# Side-chain changes in a minibinder for a bacterial cytidyltransferase-like protein

The target was a bacterial cytidyltransferase-like domain-containing protein.

Target sequence: MRIAITSGYFDPMHRGHLELLDLARAQGDVLWVIVNTDAQAALKKGKAFIDQDTRLAVTTALRVVDRAVLSVDTDGSVCATLDWLIGEAKAQGHEAIFCKGGDRHAGNIPEMTVLNKHGAKLIDGLGAKIDSSSRIIAQAKKPSA

Starting binder sequence: GPATESDLSPDDALQFRILRITFRALRGYMPPRGREAFVRFVVRPASSPALAEALARDLGRQIAELQ

Backbone model:
């Protein structure tokens, strides 16, 4: 079995994330998703807008997601979590691939070290930039009549 | 009467609007159990009873719109 793995903050999740998840799911037989923690959101942007348990539950509820886990990483990467999940996949006789979207590119992903260790592939550049968490938050902040 | 957006603190009103917008975008990508789980998971940890009530009402209405 081929296990597609992706990651994200999903804070909040939006249609661009849904496109990423659809495209990542198409790369494998199942899709596993790593959700960044509140602590990681605090490092990146000061605070999560939606708590990690809610973000995990929302992600798990999507049709295309077969499994979602919270990151076990304490830095801005998902390296430890990815190492764990690829290890699980290989122990079950499966292969894993890591899927990335947004404006991140292969040359600037810390997870390449983990992928190289396992001989796992990266598929990057998935999805169009049709929405953003910042745009939704800005929309929510506008006074409405 | 039931709490509305105007009864919320500024921080709670922001959370309400974020979750309302988010659910509207996502609800078509979830099975019925997923939509119910979303509502349960945003209402349970709500920072105030007023926010919980406003979310439950608005998101319940959004689910009803799909039927």
């Amino acid at each position: 079995m081929r296990i597609a793995i992706t990651s994200g903050y999903f804070d909040p999740m939006h249609r661009g994330h849904l496109e990423l998840l659809d495209l990542a799911r198409a790369q494998g037989d199942v899709l596993w998703v790593i959700v960044n923690t509140d602590a990681q959101a605090a490092l990146k942007k000061g605070k999560a807008f939606i708590d990690q348990d809610t973000r995990l539950a929302v992600t798990t509820a999507l049709r295309v997601v077969d499994r979602a886990v919270l990151s076990v990483d304490t830095d801005g990467s998902v390296c430890a979590t990815l190492d764990w999940l690829i290890g699980e996949a290989k122990a079950q006789g499966h292969e894993a691939i890591f899927c990335k979207g947004g404006d991140r590119h292969a040359g600037n992903i810390p997870e390449m070290t983990v992928l190289n260790k396992h001989g796992a592939k990266l598929i990057d550049g998935l999805g169009a930039k049709i929405d953003s968490s910042s745009r939704i938050i800005a929309q929510a902040k506008k006074p409405s009549a | 009467g039931p709490a509305t957006e105007s009864d919320l603190s500024p921080d709670d009103a922001l959370q309400f609007r974020i979750l309302r917008i988010t659910f509207r975008a996502l609800r078509g990508y979830m099975p019925p159990r997923g939509r119910e789980a979303f509502v349960r998971f945003v209402v349970r940890p709500a920072s105030s009873p007023a926010l919980a009530e406003a979310l439950a009402r608005d998101l319940g209405r959004q689910i009803a719109e799909l039927q």

All structures and outcomes here were computed rather than measured, so every effect on binding is a prediction.

## Trial 1: M30F

M30F left predicted affinity about the same, and the starting design remained the incumbent, the best design so far. In the binder's loop, Met30 lay against target Leu62 and hydrogen-bonded through its backbone to Arg63. Phenylalanine kept both interactions and reached target Ala61 as well, to no evident benefit.

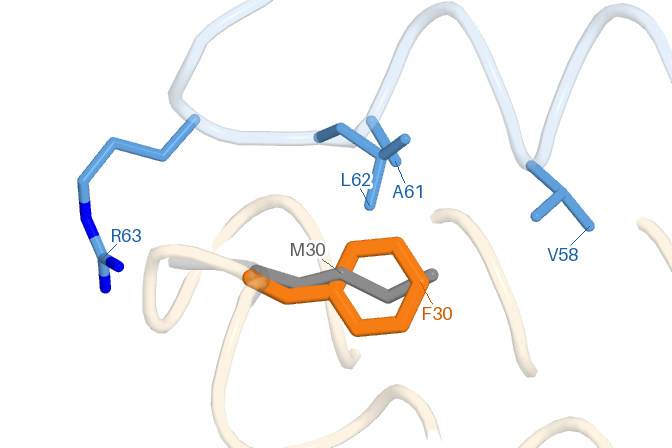
M30F beside target Val58, Ala61, Leu62 and Arg63, with the old side chain gray, the new one orange and target residues blue. These views use one predicted model apiece and draw its polar contacts as dashes; the discussion ignores those that don't recur across predictions.

## Trial 2: F41M

F41M, in the binder's second helix, made little difference to the prediction and was not kept. Methionine preserved the contact with target Ala57 but lost a backbone hydrogen bond to Thr54. Apparently neither that bond nor the aromatic ring was essential.

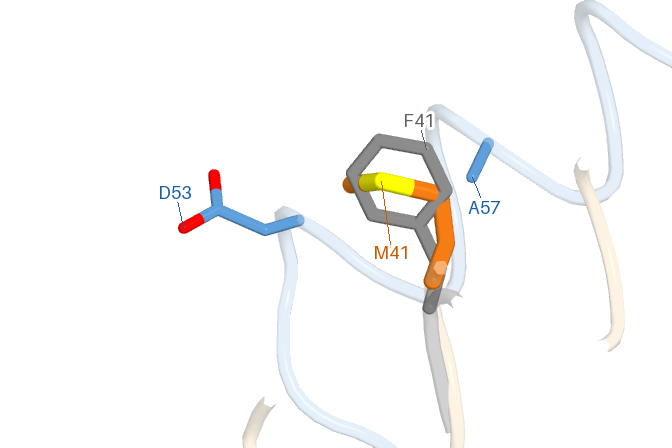
F41M with target Asp53 and Ala57.

## Trial 3: I21M

With I21M, the modelled interface held level and the incumbent stayed. Ile21, in the binder's first helix, touched target Ile136, Gln139 and Ala140. Methionine let go of Ile136, while binder Leu26 picked up target Leu62. A second hydrophobic side chain thus seemed an adequate substitute.

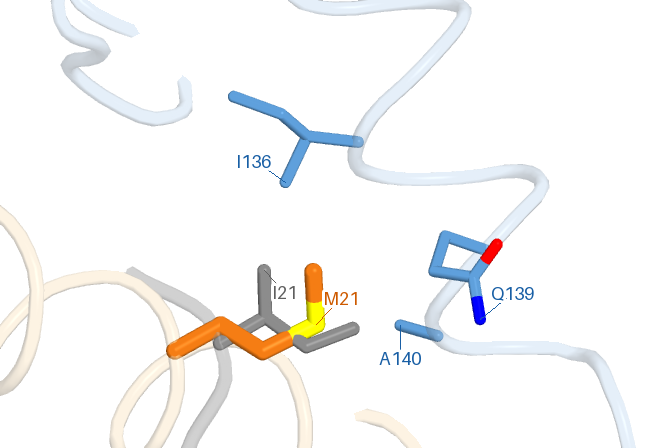
I21M near target Ile136, Gln139 and Ala140.

## Trial 4: G28E

G28E brought neither a predicted gain nor a loss and was set aside. This binder loop position hydrogen-bonded to target Arg63 through its backbone, which glutamate could offer just as glycine had.

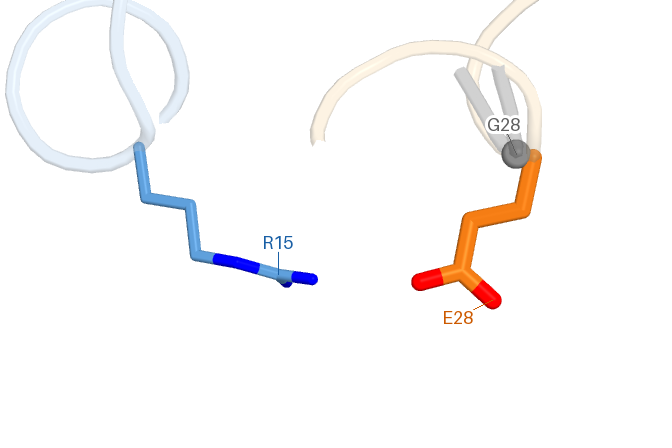
G28E shown with target Arg15.

## Trial 5: A25I

A25I produced a large predicted gain and became the incumbent. Ala25, in the binder's first helix, had only grazed target Arg15 and Leu18, whereas isoleucine settled against Arg15 and Ile136. The larger, branched side chain probably filled space that a methyl group left open. Although arginine is charged at its tip, its carbon stem can make a good hydrophobic partner.

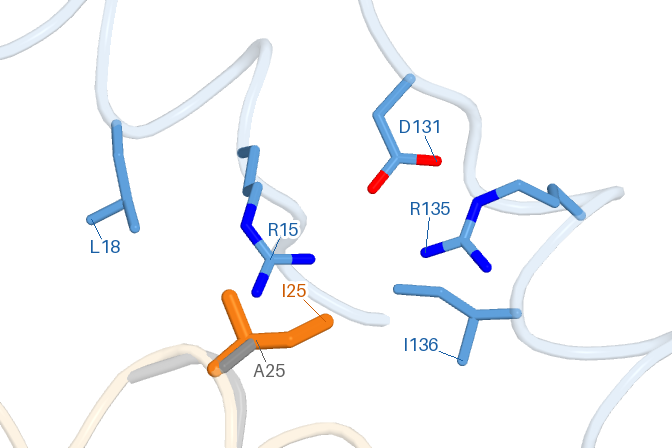
A25I among target Arg15, Leu18, Asp131, Arg135 and Ile136.

## Trial 6: Y29W

Predicted affinity hardly moved with Y29W, so tyrosine stayed. In the binder's loop, Tyr29 rested on target Leu18 and shared a backbone-to-backbone hydrogen bond with Arg63. Tryptophan did the same and also met target Asp22, but the extra surface seemed to add little.

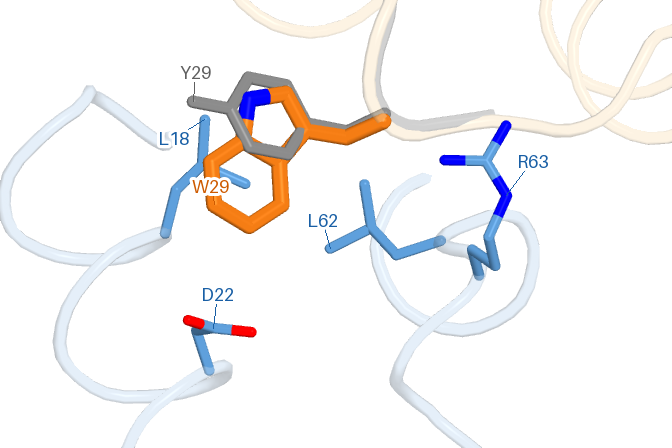
Y29W beside target Leu18, Asp22, Leu62 and Arg63.

## Trial 7: R17K

The modelled interface deteriorated with R17K, and the change was dropped. From the binder's first helix, Arg17 had leaned on target Ala140 and hydrogen-bonded to its backbone. Lysine found no lasting contact, and binder Ile25 also lost target Ile136. Positive charge alone was apparently no replacement for arginine's reach and broad hydrogen-bonding group.

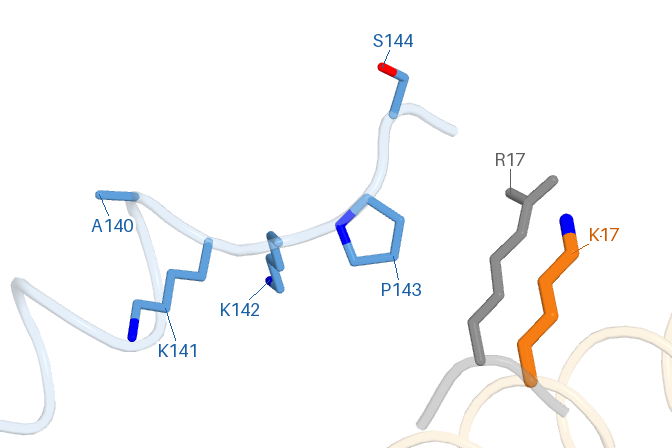
R17K alongside the target stretch from Ala140 to Ser144.

## Trial 8: Y29A

Y29A was roughly neutral in the prediction, leaving the incumbent in place. Even alanine retained the contact with target Leu18 and the backbone bond to Arg63, while binder Phe41 gained contact with target Asp53 and Thr54. The ring at position 29 looked dispensable.

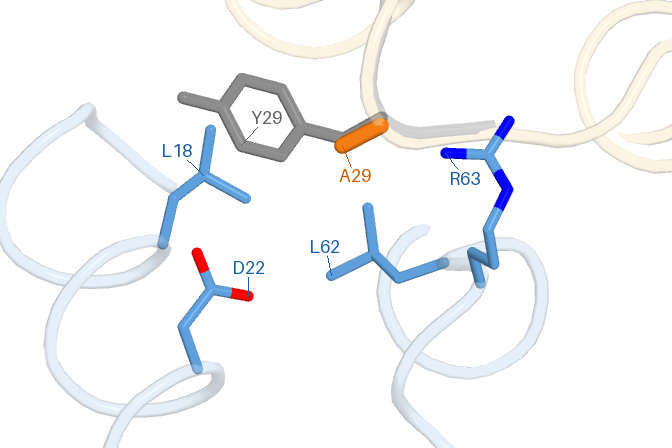
Y29A with target Leu18, Asp22, Leu62 and Arg63.

## Trial 9: Q15V

Q15V, in the binder's first helix, left predicted affinity essentially unchanged and was not adopted. Glutamine's hydrogen bond to the backbone of target Phe49 disappeared, and valine only brushed Phe49 and Ile50. New contacts elsewhere may have compensated: binder Leu14, Thr22 and Phe41 met target Phe49, Ile136 and Asp53, respectively.

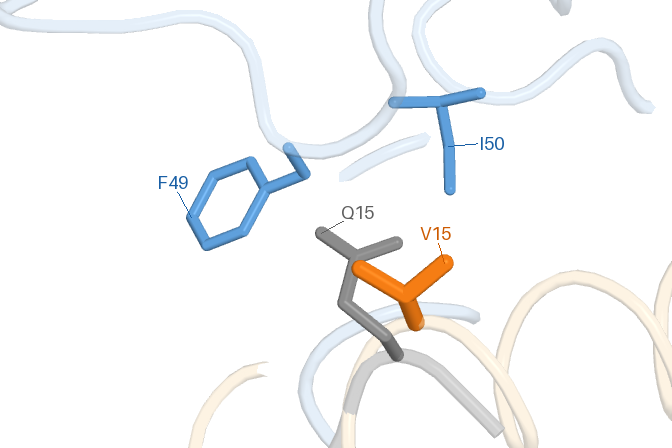
Q15V near target Phe49 and Ile50.

## Trial 10: I25M

Predicted affinity fell with I25M, so isoleucine was retained. Methionine still touched target Arg15 and Ile136 and even added His14, so the contacts alone did not explain the loss. Perhaps the stiffer, branched isoleucine fitted better and gave up less freedom on binding.

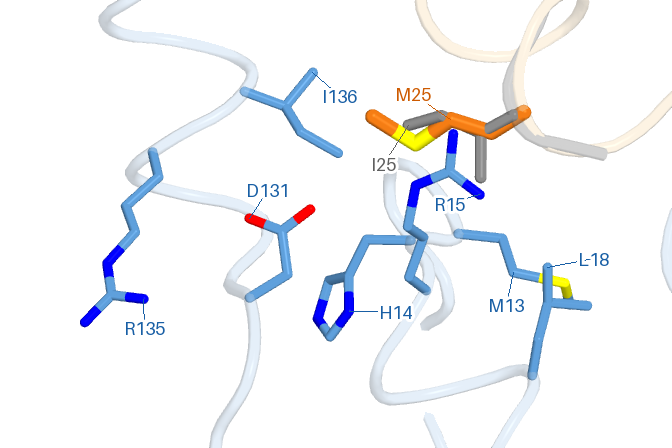
I25M among target residues including His14, Arg15 and Ile136.

## Trial 11: M30Y

M30Y gave a predicted loss and was discarded. In the incumbent, Met30 lay against target Ala61 and Leu62. Tyrosine kept those contacts and hydrogen-bonded to the backbone of target Val58, but the backbone bond to Arg63 was gone. Since phenylalanine had been tolerated in the starting design, accommodating the added hydroxyl may have disturbed the loop.

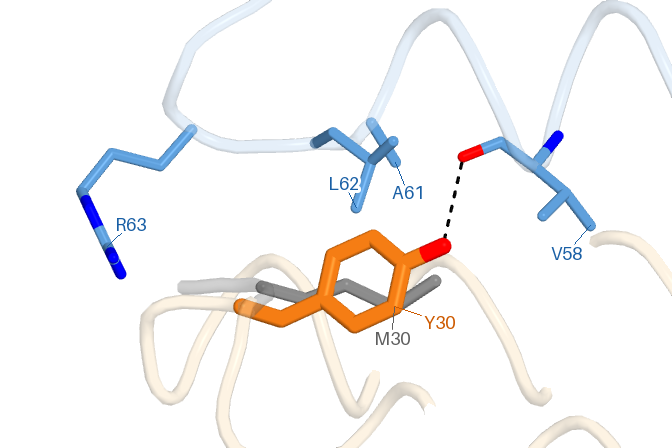
M30Y beside target Val58, Ala61, Leu62 and Arg63.

## Trial 12: I25E

With I25E, the modelled interface deteriorated sharply, and the incumbent stood. Glutamate formed salt bridges with target Arg15 and Arg135 in place of isoleucine's packing against Arg15 and Ile136. The charge pairing probably could not repay the lost hydrophobic contact and the cost of stripping water from a carboxylate.

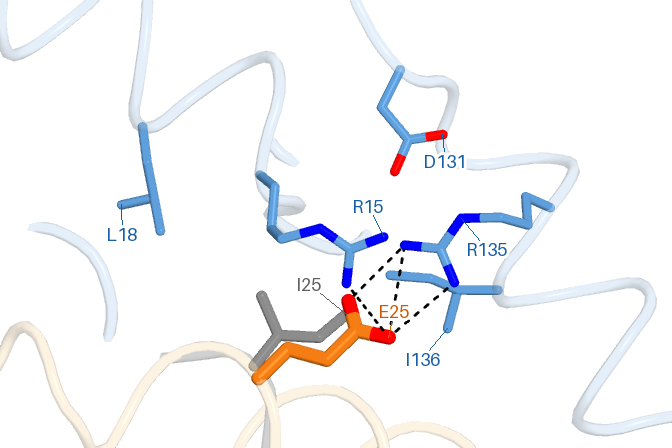
I25E among target Arg15, Leu18, Asp131, Arg135 and Ile136.

## Trial 13: Y29D

Y29D had no clear effect on predicted affinity, and the incumbent was unchanged. Aspartate maintained the contact with target Leu18 and the backbone bond to Arg63. Binder Arg35 no longer sat near the similarly charged target Arg63, but no advantage followed.

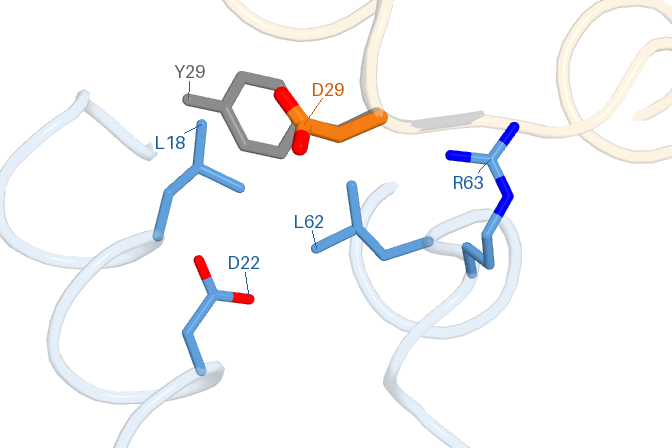
Y29D with target Leu18, Asp22, Leu62 and Arg63.

## Trial 14: P45H

Predicted affinity rose with P45H, which joined A25I in the incumbent. Neither residue at this second-helix position touched the target consistently in this comparison. Elsewhere, binder Thr22, Phe38 and Phe41 gained target Ile136, Ala57 and Asp53, respectively, while binder Ile25 lost Ile136. The benefit may have been indirect: proline constrains the backbone and lacks an amide hydrogen, so replacing it could have let the helix settle differently.

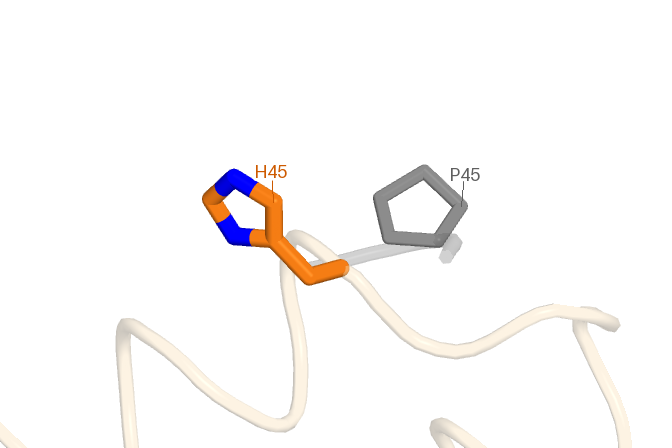
P45H with the old binder laid onto the new pose and no target residue close enough to draw.

## Trial 15: M30W

M30W caused a large predicted loss and was not kept. Tryptophan retained methionine's interactions, added contact with target Val58 and hydrogen-bonded to the backbones of Val58 and Ala61. Those local contacts did not account for the result. Binder Thr22 lost target Ile136, hinting that the bulky ring shifted the wider fit.

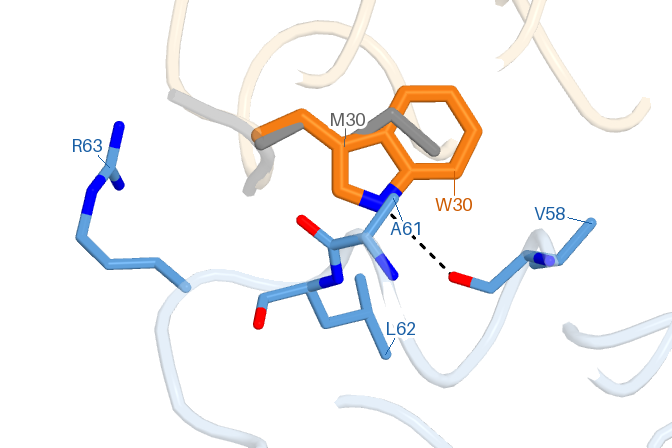
M30W beside target Val58, Ala61, Leu62 and Arg63.

## Trial 16: I21E

Predicted affinity fell steeply with I21E, so Ile21 stayed. Glutamate made a salt bridge to target Arg135 and still touched Ile136, but gave up Gln139 and Ala140. Binder Ile18 traded target Ile137 for Phe49, and binder Thr22 lost target Pro12 and Ile136. Given the earlier tolerance of methionine, placing a charge in this hydrophobic patch was the likely problem.

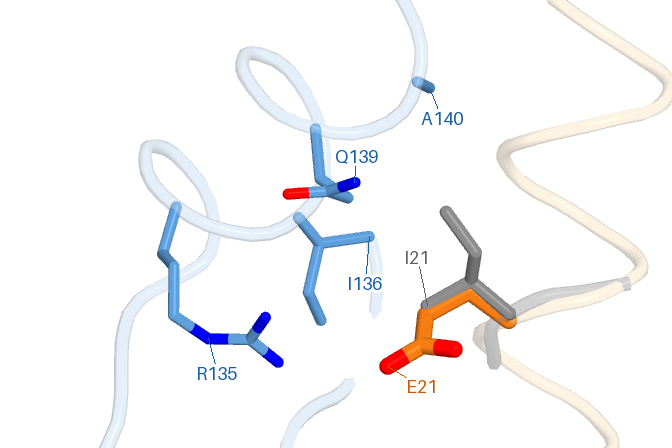
I21E near target Arg135, Ile136, Gln139 and Ala140.

## Trial 17: Y29D

Y29D, now made alongside His45, improved the modelled interface and was carried forward. Aspartate kept tyrosine's interactions with target Leu18 and Arg63, though it sat near the like-charged Asp22. Binder Ile25 regained target Ile136, while binder Thr22 lost target Pro12 and Ile136. The local contacts offered no clear explanation, but restored packing at Ile25 may have helped. That would fit the neutral result in trial 13, when this packing was already present.

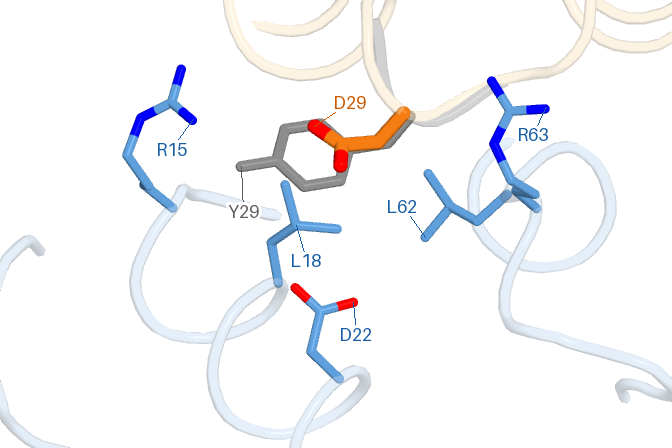
Y29D with target Arg15, Leu18, Asp22, Leu62 and Arg63.

## Trial 18: M30W

Repeated next to Asp29, M30W again sent predicted affinity far down and was rejected. Tryptophan kept methionine's contacts with target Ala61 and Leu62, reached Val58 and hydrogen-bonded to the Ala61 backbone. As before, the added contacts left the loss unexplained, with excess bulk a plausible cause.

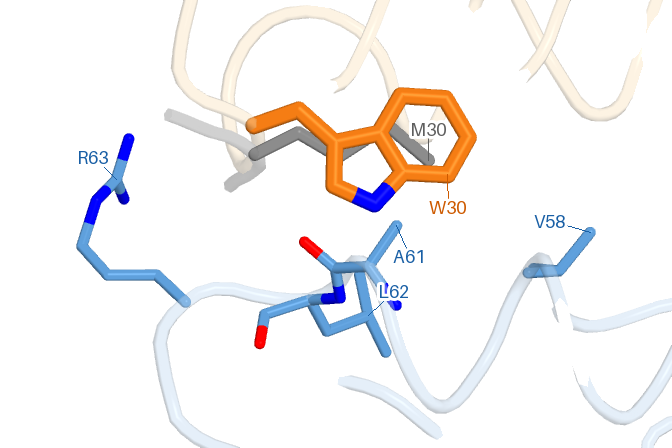
M30W among target Val58, Ala61, Leu62 and Arg63.

## The final design

The best design combined A25I/Y29D/P45H, a large predicted gain over the start, and its interface was modelled with confidence. In this final model, binder His45 touched and hydrogen-bonded to target Asp51, an interaction not seen when the histidine was introduced.

Final binder sequence: GPATESDLSPDDALQFRILRITFRILRGDMPPRGREAFVRFVVRHASSPALAEALARDLGRQIAELQ

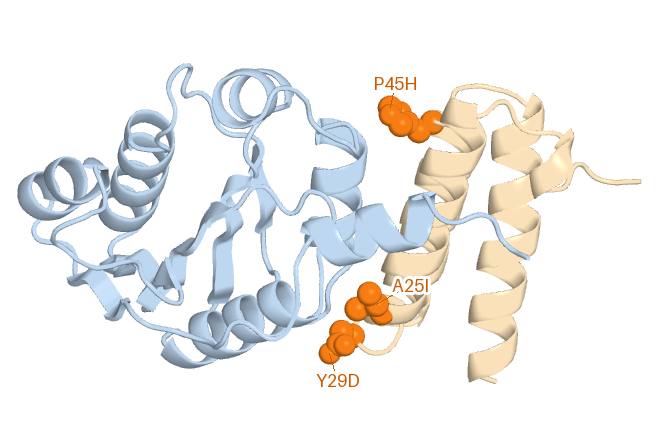
The whole final complex, with the target pale blue, the binder pale orange and side chains that differ from the start as orange spheres.

## What this target wants from a binder

The predictions favored a hydrophobic face on the binder's first helix. Ile25 against target Arg15 and Ile136 did better than alanine, methionine or glutamate. Position 21 accepted isoleucine or methionine, and position 17 preferred arginine, bonded to the backbone of target Ala140, over lysine. Binder Leu14, Ile18 and Leu26 extended this face but were never varied.

In the binder's loop, the models favored methionine at position 30 against target Ala61 and Leu62, with phenylalanine tolerated in the starting design. Position 29 held target Arg63 through its backbone and accepted varied side chains, with aspartate helping only once His45 was present. On the second helix, binder Phe38 and Phe41 covered the target surface around Ala57, and histidine was preferred to proline at 45.

The predictions argued against glutamate at binder positions 21 and 25 and against tyrosine or tryptophan at 30. Each added a salt bridge or hydrogen bond yet lowered predicted affinity, suggesting that well-fitted hydrophobic side chains mattered more at these sites than extra polar contacts.